# Side-chain changes in a minibinder against a bacterial RNA helicase

The target is a bacterial RNA helicase, or possibly one domain of it. Its binding site is built largely from loops and strands, with aromatic and aliphatic side chains set among acidic ones.

Target sequence: MRRTLKISLDFLAGPLRKDEFIDGETRTGIPVIDNDAALQALNDQICELYSSYYEFDSHDQACWSNEEQERADKPLMLELLGRLNARIAELSDGSFAVDDQETPRVEAL

Starting binder, 71 residues: QSEKEYYTEASRQAIDQIRDAVRAGKPESDIFDVTITVDGKEYDLTIDVPGAKTKNYSNANIAHNVVKQLQ

Predicted complex (target, then binder):
């Protein structure tokens, strides 16, 4: 079975993931992905942007995801995910598949 | 703004400790003891992480628990 690079976000995790992952895992195990500085910088930027949607209002919720801000950022996040996918395509030698769970989710916002 | 940075840092410390514990094969419970330090103050927290035994948990749930205990 060919390895799969998963694109999926959680608070302080992703978007680049193994196809099987422990949340918080920071490496995909695919060297061309893990060692590319430009891709890792995009990964960090997307992770920081997504994580910024978490708010820590102490009233009636300990933390919550600011869906209004995420919808407002939709064009920006789609651009960043587009750049991420484009760089992956440049680096890929066909040895892994890409399972992008985030671009469809963001498009549906 | 400084409140967001405070809780983000507290959550990051807990998330990192729990990830390391799961990697080390701490499979016997979904309960984790973590020690976090924010603004020069140390907290010993016990965090329930549903799904940790099966490696099917989320960072957002850890953050929720951490923030709730620090309020």

The binder's first and third helices face the site, reaching target Asp10 and Phe11, the loop around target Ile22, and the region around target Phe56. All structures and binding changes here are computed, not measured. Each step alters the running best, initially the starting binder, and is compared with it.

## Step 1: Arg19Gly and Asn59His

Binder Arg19, in the first helix, rests against target Gly24. Binder Asn59, in the third, contacts and hydrogen-bonds to target Asp10 and Phe11. With glycine and histidine in their places, predicted binding is about level, and neither change is kept.

Gly19 has no steady partner, but His59 preserves the asparagine's contacts and adds target Ala13, while binder Lys55 gains target Phe21. Small losses and gains may cancel.

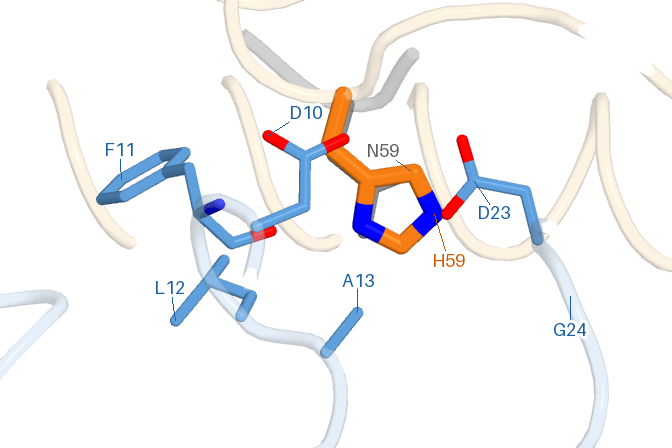
Asn59His near target Asp10, Phe11 and Ala13, with the old side chain gray, the new one orange and target residues blue. The close-ups each come from a single predicted structure, whose polar contacts are dashed; the description keeps to bonds found in a majority of the models.

## Step 2: Glu3Tyr and Asn59Arg

Binder Glu3, early in the first helix, only grazes target Phe56 and Ser58. It becomes tyrosine, while Asn59, beside target Asp10 and Phe11, becomes arginine. The pair comes out ahead in the prediction and is carried forward.

Tyr3 makes no lasting contact, Arg59 forms a salt bridge with target Glu20 despite lying near target Arg17, and binder Tyr7 gains a hydrogen bond to target Asp57. Removing an acid and adding a base could each suit this acidic surface.

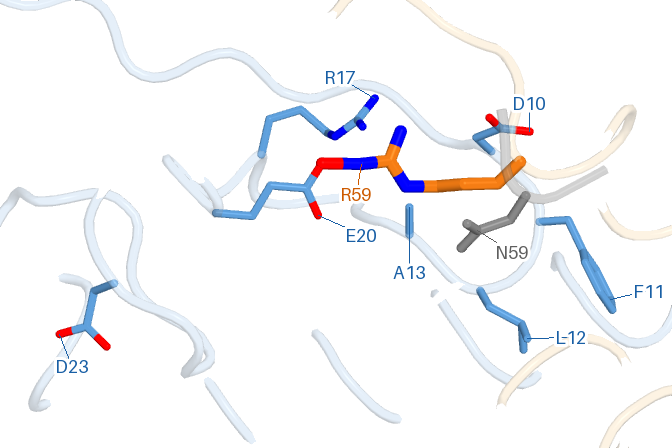
Asn59Arg with target Asp10, Ala13, Arg17 and Glu20.

## Step 3: Tyr7Gly and Arg59Trp

Binder Tyr7, in the first helix, lies against target Phe56 and Asp57, while Arg59 pairs with target Glu20. Substituting glycine and tryptophan is predicted to diminish binding sharply, so both are dropped.

Gly7 hardly reaches Phe56. Trp59 gains target Phe11 and Ile22 but cannot form the salt bridge. Losing the tyrosine ring is a plausible cause, though the two effects are not separated.

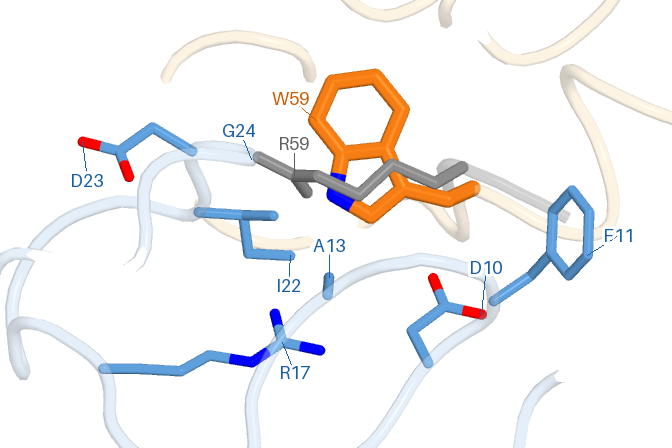
Arg59Trp among target Asp10, Phe11, Ala13 and Ile22.

## Step 4: Lys55Gly

Binder Lys55 sits in a loop and leans on target Phe21. The glycine variant is expected to be a weaker binder, and lysine stays.

Gly55 only brushes Phe21, and binder Val22 and Arg23 lose that ring too. The lysine's long hydrocarbon stem probably helps hold this small cluster together.

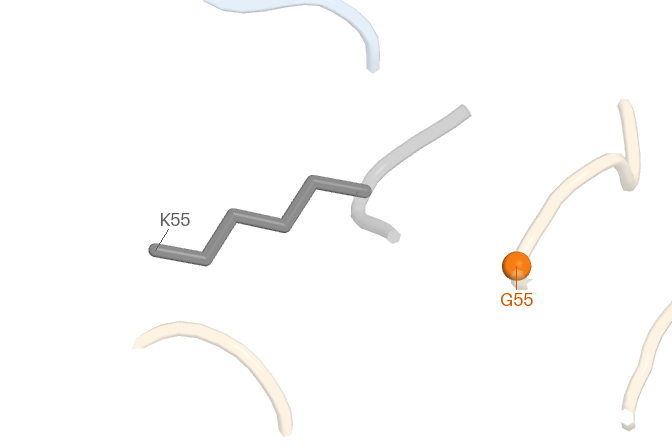
Lys55Gly, with the old binder overlaid on the new pose and no target residue near enough to draw.

## Step 5: Arg19Val and Arg23Lys

In the binder's first helix, Arg19 touches target Glu20, while Arg23 contacts target Phe21, Asp23 and Gly24 and hydrogen-bonds to the backbone of target Ile22. With valine and lysine, the design is inferior by the score and is set aside.

Lys23 pairs with target Asp23, but Val19 finds no steady partner and binder Arg59 loses its salt bridge. The shorter side chains seem to support this target loop less well.

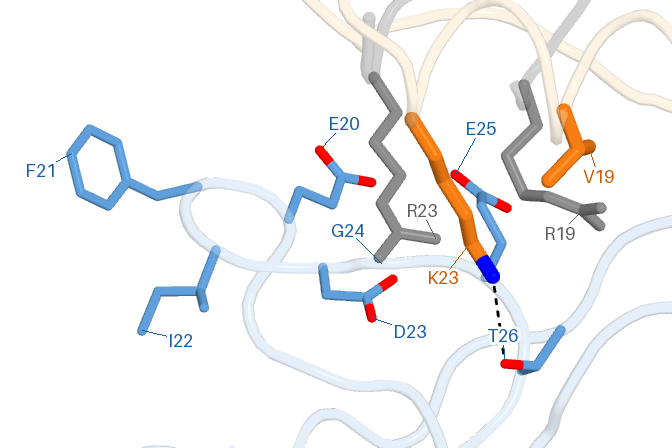
Arg19Val and Arg23Lys along the target stretch from Glu20 to Thr26.

## Step 6: Ile15Ala and Lys68Asn

Binder Ile15, in the first helix, presses on target Phe11, whereas Lys68, in the third, scarcely meets target Ala62. Changing them to alanine and asparagine is expected to reduce affinity greatly, and the running best stands.

Asn68 settles against Ala62, but Ala15 no longer reaches Phe11. The lost hydrophobic contact is the likelier cause.

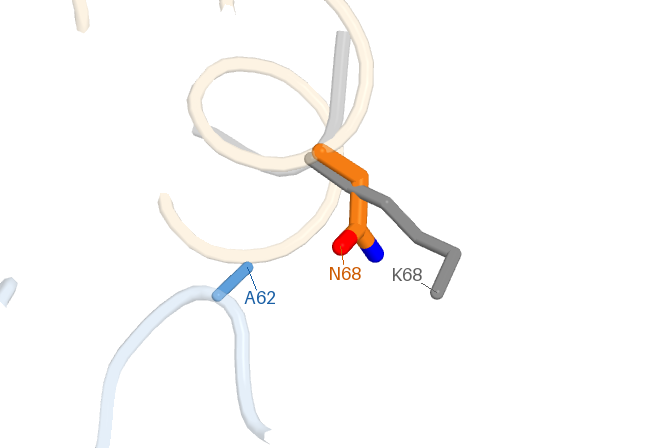
Lys68Asn beside target Ala62.

## Step 7: Ala63Asn

Binder Ala63, in the third helix, also sits against target Phe11. Asparagine here comes out far behind in the prediction and is rejected.

The binder cannot be placed reliably, so its new contacts are unknown. A larger, polar group probably fits poorly where a methyl group meets an aromatic ring.

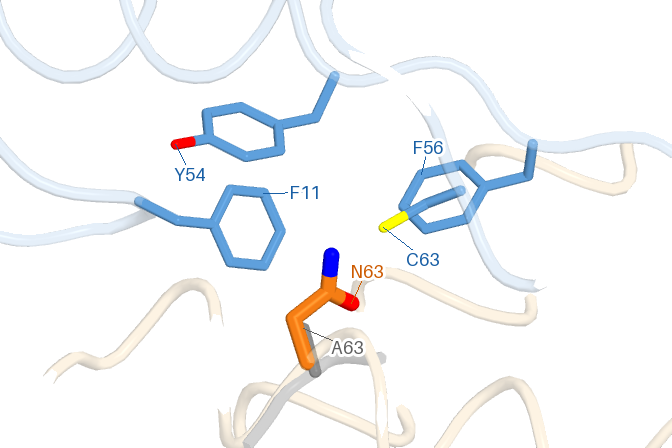
Ala63Asn with target Phe11, Tyr54, Phe56 and Cys63.

## Step 8: Ile15Val and Val67Ile

Binder Ile15, on target Phe11, loses a carbon, while Val67, in the third helix against target Phe56 and Ala62, gains one. The result is expected to be a much weaker binder and is discarded.

Again, no trustworthy arrangement emerges. Both changes preserve hydrophobic character, which suggests that exact size matters at one or both positions.

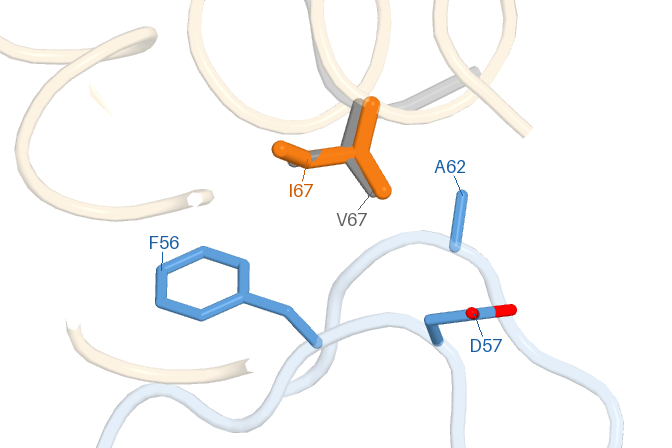
Val67Ile near target Phe56, Asp57 and Ala62.

## Step 9: Arg19Tyr and Arg59Tyr

Binder Arg19 and Arg59 both contact target Glu20. Turning them into tyrosines is predicted to diminish binding, so the arginines remain.

Tyr19 meets target Asp23, and Tyr59 spreads across target Asp10 through Ala13 and Glu25. However, the Glu20 salt bridge disappears, and binder Arg23 lets go of target Phe21 and Ile22. Broader contact may not repay those losses on an acidic surface.

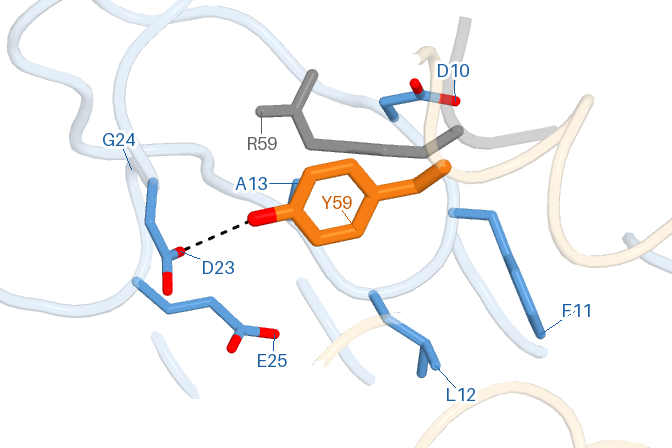
Arg59Tyr with target Asp10, Phe11, Leu12, Ala13 and Glu25.

## Step 10: Tyr3Lys

Binder Tyr3, which has no steady target partner, becomes lysine. This change is predicted to boost binding and gives the new running best.

Lys3 lies against target Asp57, forming a salt bridge with its side chain and a hydrogen bond with its backbone. As the only change, it earns the credit, most likely because an idle position now complements a target charge.

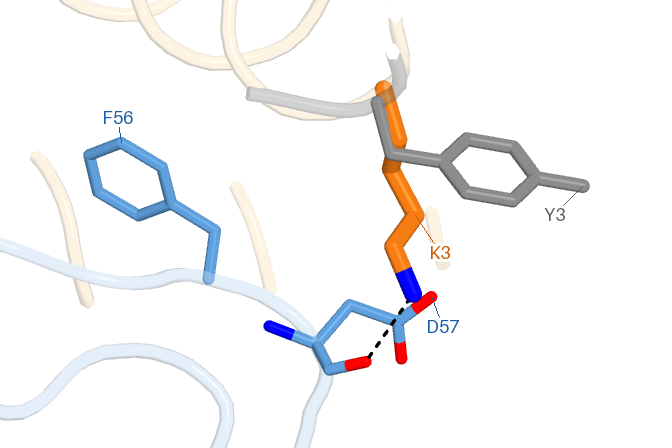
Tyr3Lys beside target Phe56 and Asp57.

## Step 11: Tyr7Glu

Binder Tyr7, resting on target Phe56 and Asp57, becomes glutamate. The variant is far inferior by the score and is not kept.

Glu7 holds no steady contact. Binder Lys3 loses its hydrogen bond to Asp57, and binder Lys4 its salt bridge to target Glu55. Charge repulsion probably compounds the loss of the ring.

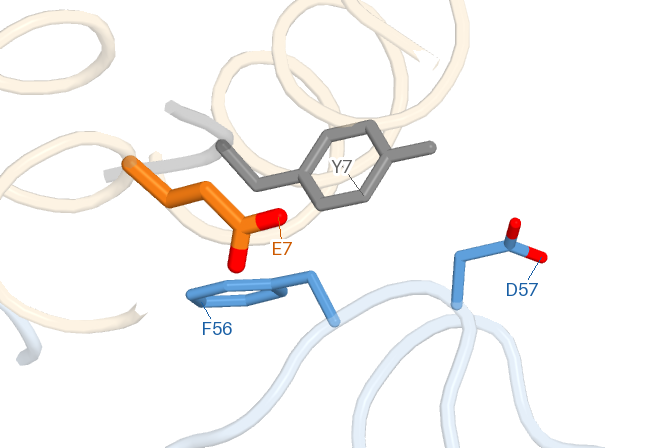
Tyr7Glu near target Phe56 and Asp57.

## Step 12: Tyr7Arg

The same tyrosine, on target Phe56 and Asp57, now becomes arginine. This is expected to reduce affinity steeply, and tyrosine stays.

Arg7 touches Phe56 and forms a salt bridge with Asp57, yet binder Lys3 and Lys4 lose their hydrogen bonds to the target backbone. Since neither charge serves here, the position appears to depend on the aromatic ring's fit.

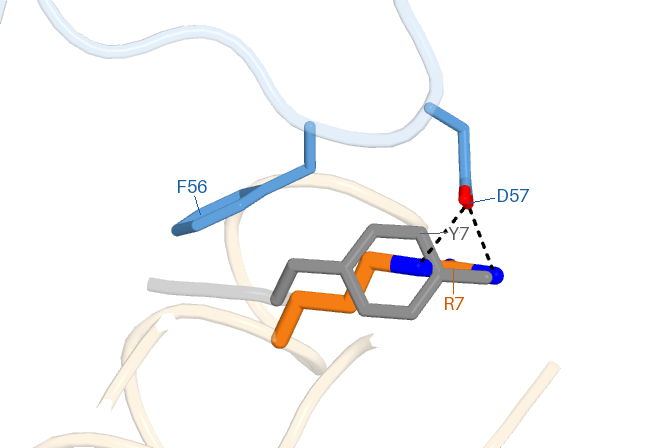
Tyr7Arg with target Phe56 and Asp57.

## Step 13: Arg23Lys and Arg59Gly

Binder Arg23 now touches target Phe21, and Arg59 lies on target Asp10, Phe11 and Ala13, without its earlier salt bridge. With lysine and glycine, the design comes out about even in the prediction, leaving the running best in place.

Lys23 pairs with target Glu25. Gly59 keeps the backbone hydrogen bond to Asp10, and binder Ser58 also bonds to that aspartate. Either the arginine at 59 contributes little here or the new contacts compensate.

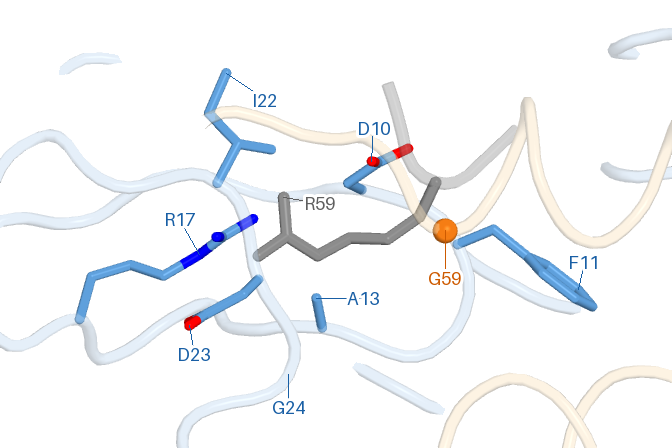
Arg59Gly near target Asp10, Phe11, Ala13 and Arg17.

## Step 14: Asn56Lys and Arg59Asn

Binder Asn56, a loop residue without a steady partner, becomes lysine. Arg59, on target Asp10, Phe11 and Ala13 and near target Arg17, reverts to asparagine. Together they are expected to enhance affinity, and both are carried forward.

Lys56 takes over target Phe21 from binder Lys55. Asn59 hydrogen-bonds to target Asp10, Asp23 and the Phe11 backbone, and places no positive charge near Arg17. Either change, or both, could account for the gain.

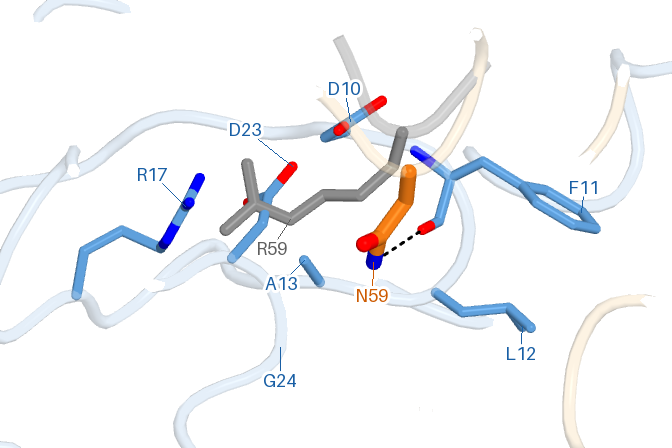
Arg59Asn among target Asp10, Phe11, Arg17 and Asp23.

## Step 15: Lys4Thr and Tyr7Asn

Binder Lys4, in the first helix, bonds to the backbone of target Ser52, pairs with target Glu55 and, like binder Tyr7, covers target Phe56. Threonine and asparagine put the design far behind in the prediction, and neither is retained.

Asn7 still touches Phe56, but Thr4 only grazes it and loses both polar links. Binder Lys3 also loosens from target Asp57. The short side chains probably cannot span this patch.

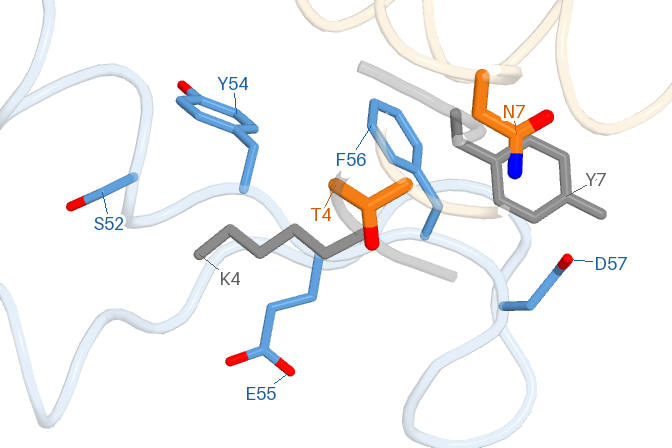
Lys4Thr and Tyr7Asn with target Ser52, Glu55, Phe56 and Asp57.

## Step 16: Lys3Gly and Ala60Glu

Binder Lys3 pairs with target Asp57. Binder Ala60, in the third helix, sits on target Tyr54 and bonds through its backbone to target Asp10. With glycine and glutamate, the design is expected to be a far weaker binder and is dropped.

The binder adopts a different pose, in which Gly3 just brushes target Cys63 and Glu60 has no steady contact. The lost salt bridge and a larger, acidic group near Asp10 may both contribute.

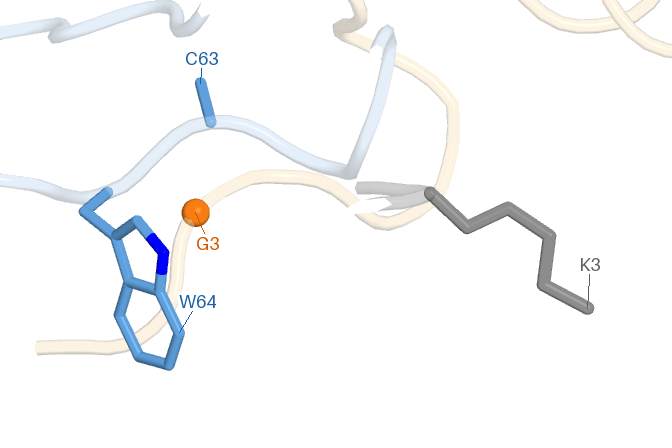
Lys3Gly near target Cys63 and Trp64, with the old binder overlaid on the new pose.

## The final design

The overall best comes from step 14 and is far superior to the start by the score. Its net changes are Glu3Lys and Asn56Lys, since position 59 returns to asparagine.

Final sequence: QSKKEYYTEASRQAIDQIRDAVRAGKPESDIFDVTITVDGKEYDLTIDVPGAKTKKYSNANIAHNVVKQLQ

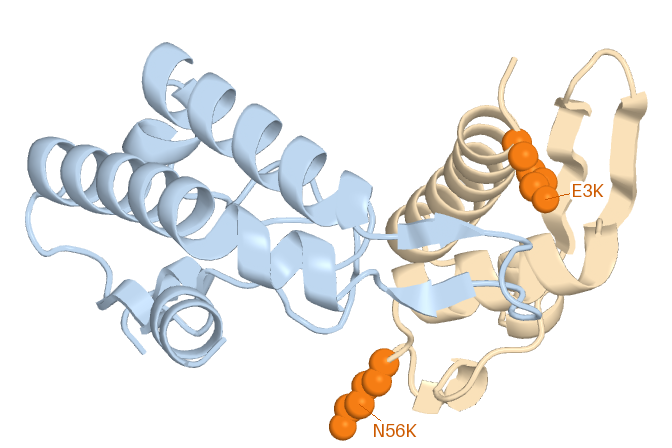
The final complex, with the target pale blue, the binder pale orange and side chains that differ from the start as orange spheres.

## What this target wants from a binder

The predictions favor closely fitted nonpolar contacts on the target's aromatic rings: binder Ile15 and Ala63 on target Phe11, binder Ala60 on target Tyr54, and binder Tyr7 and Val67 on target Phe56. Single changes support Tyr7 and Ala63, while the evidence for the others comes from paired changes.

Around these, the predictions favor long, basic side chains: binder Lys3 for target Asp57, binder Lys4 for target Glu55, and a loop lysine at 55 or 56 against target Phe21. Binder position 59 appears more permissive, since every residue tried keeps the backbone bond to target Asp10, although both designs with tyrosine or tryptophan there fall behind alongside other changes.

The predictions argue against replacing binder Tyr7 with a charged or small residue and against a larger polar group at 63. Less certainly, they also disfavor shortening binder Lys4 or Ile15, enlarging Val67, or placing an acid at 60.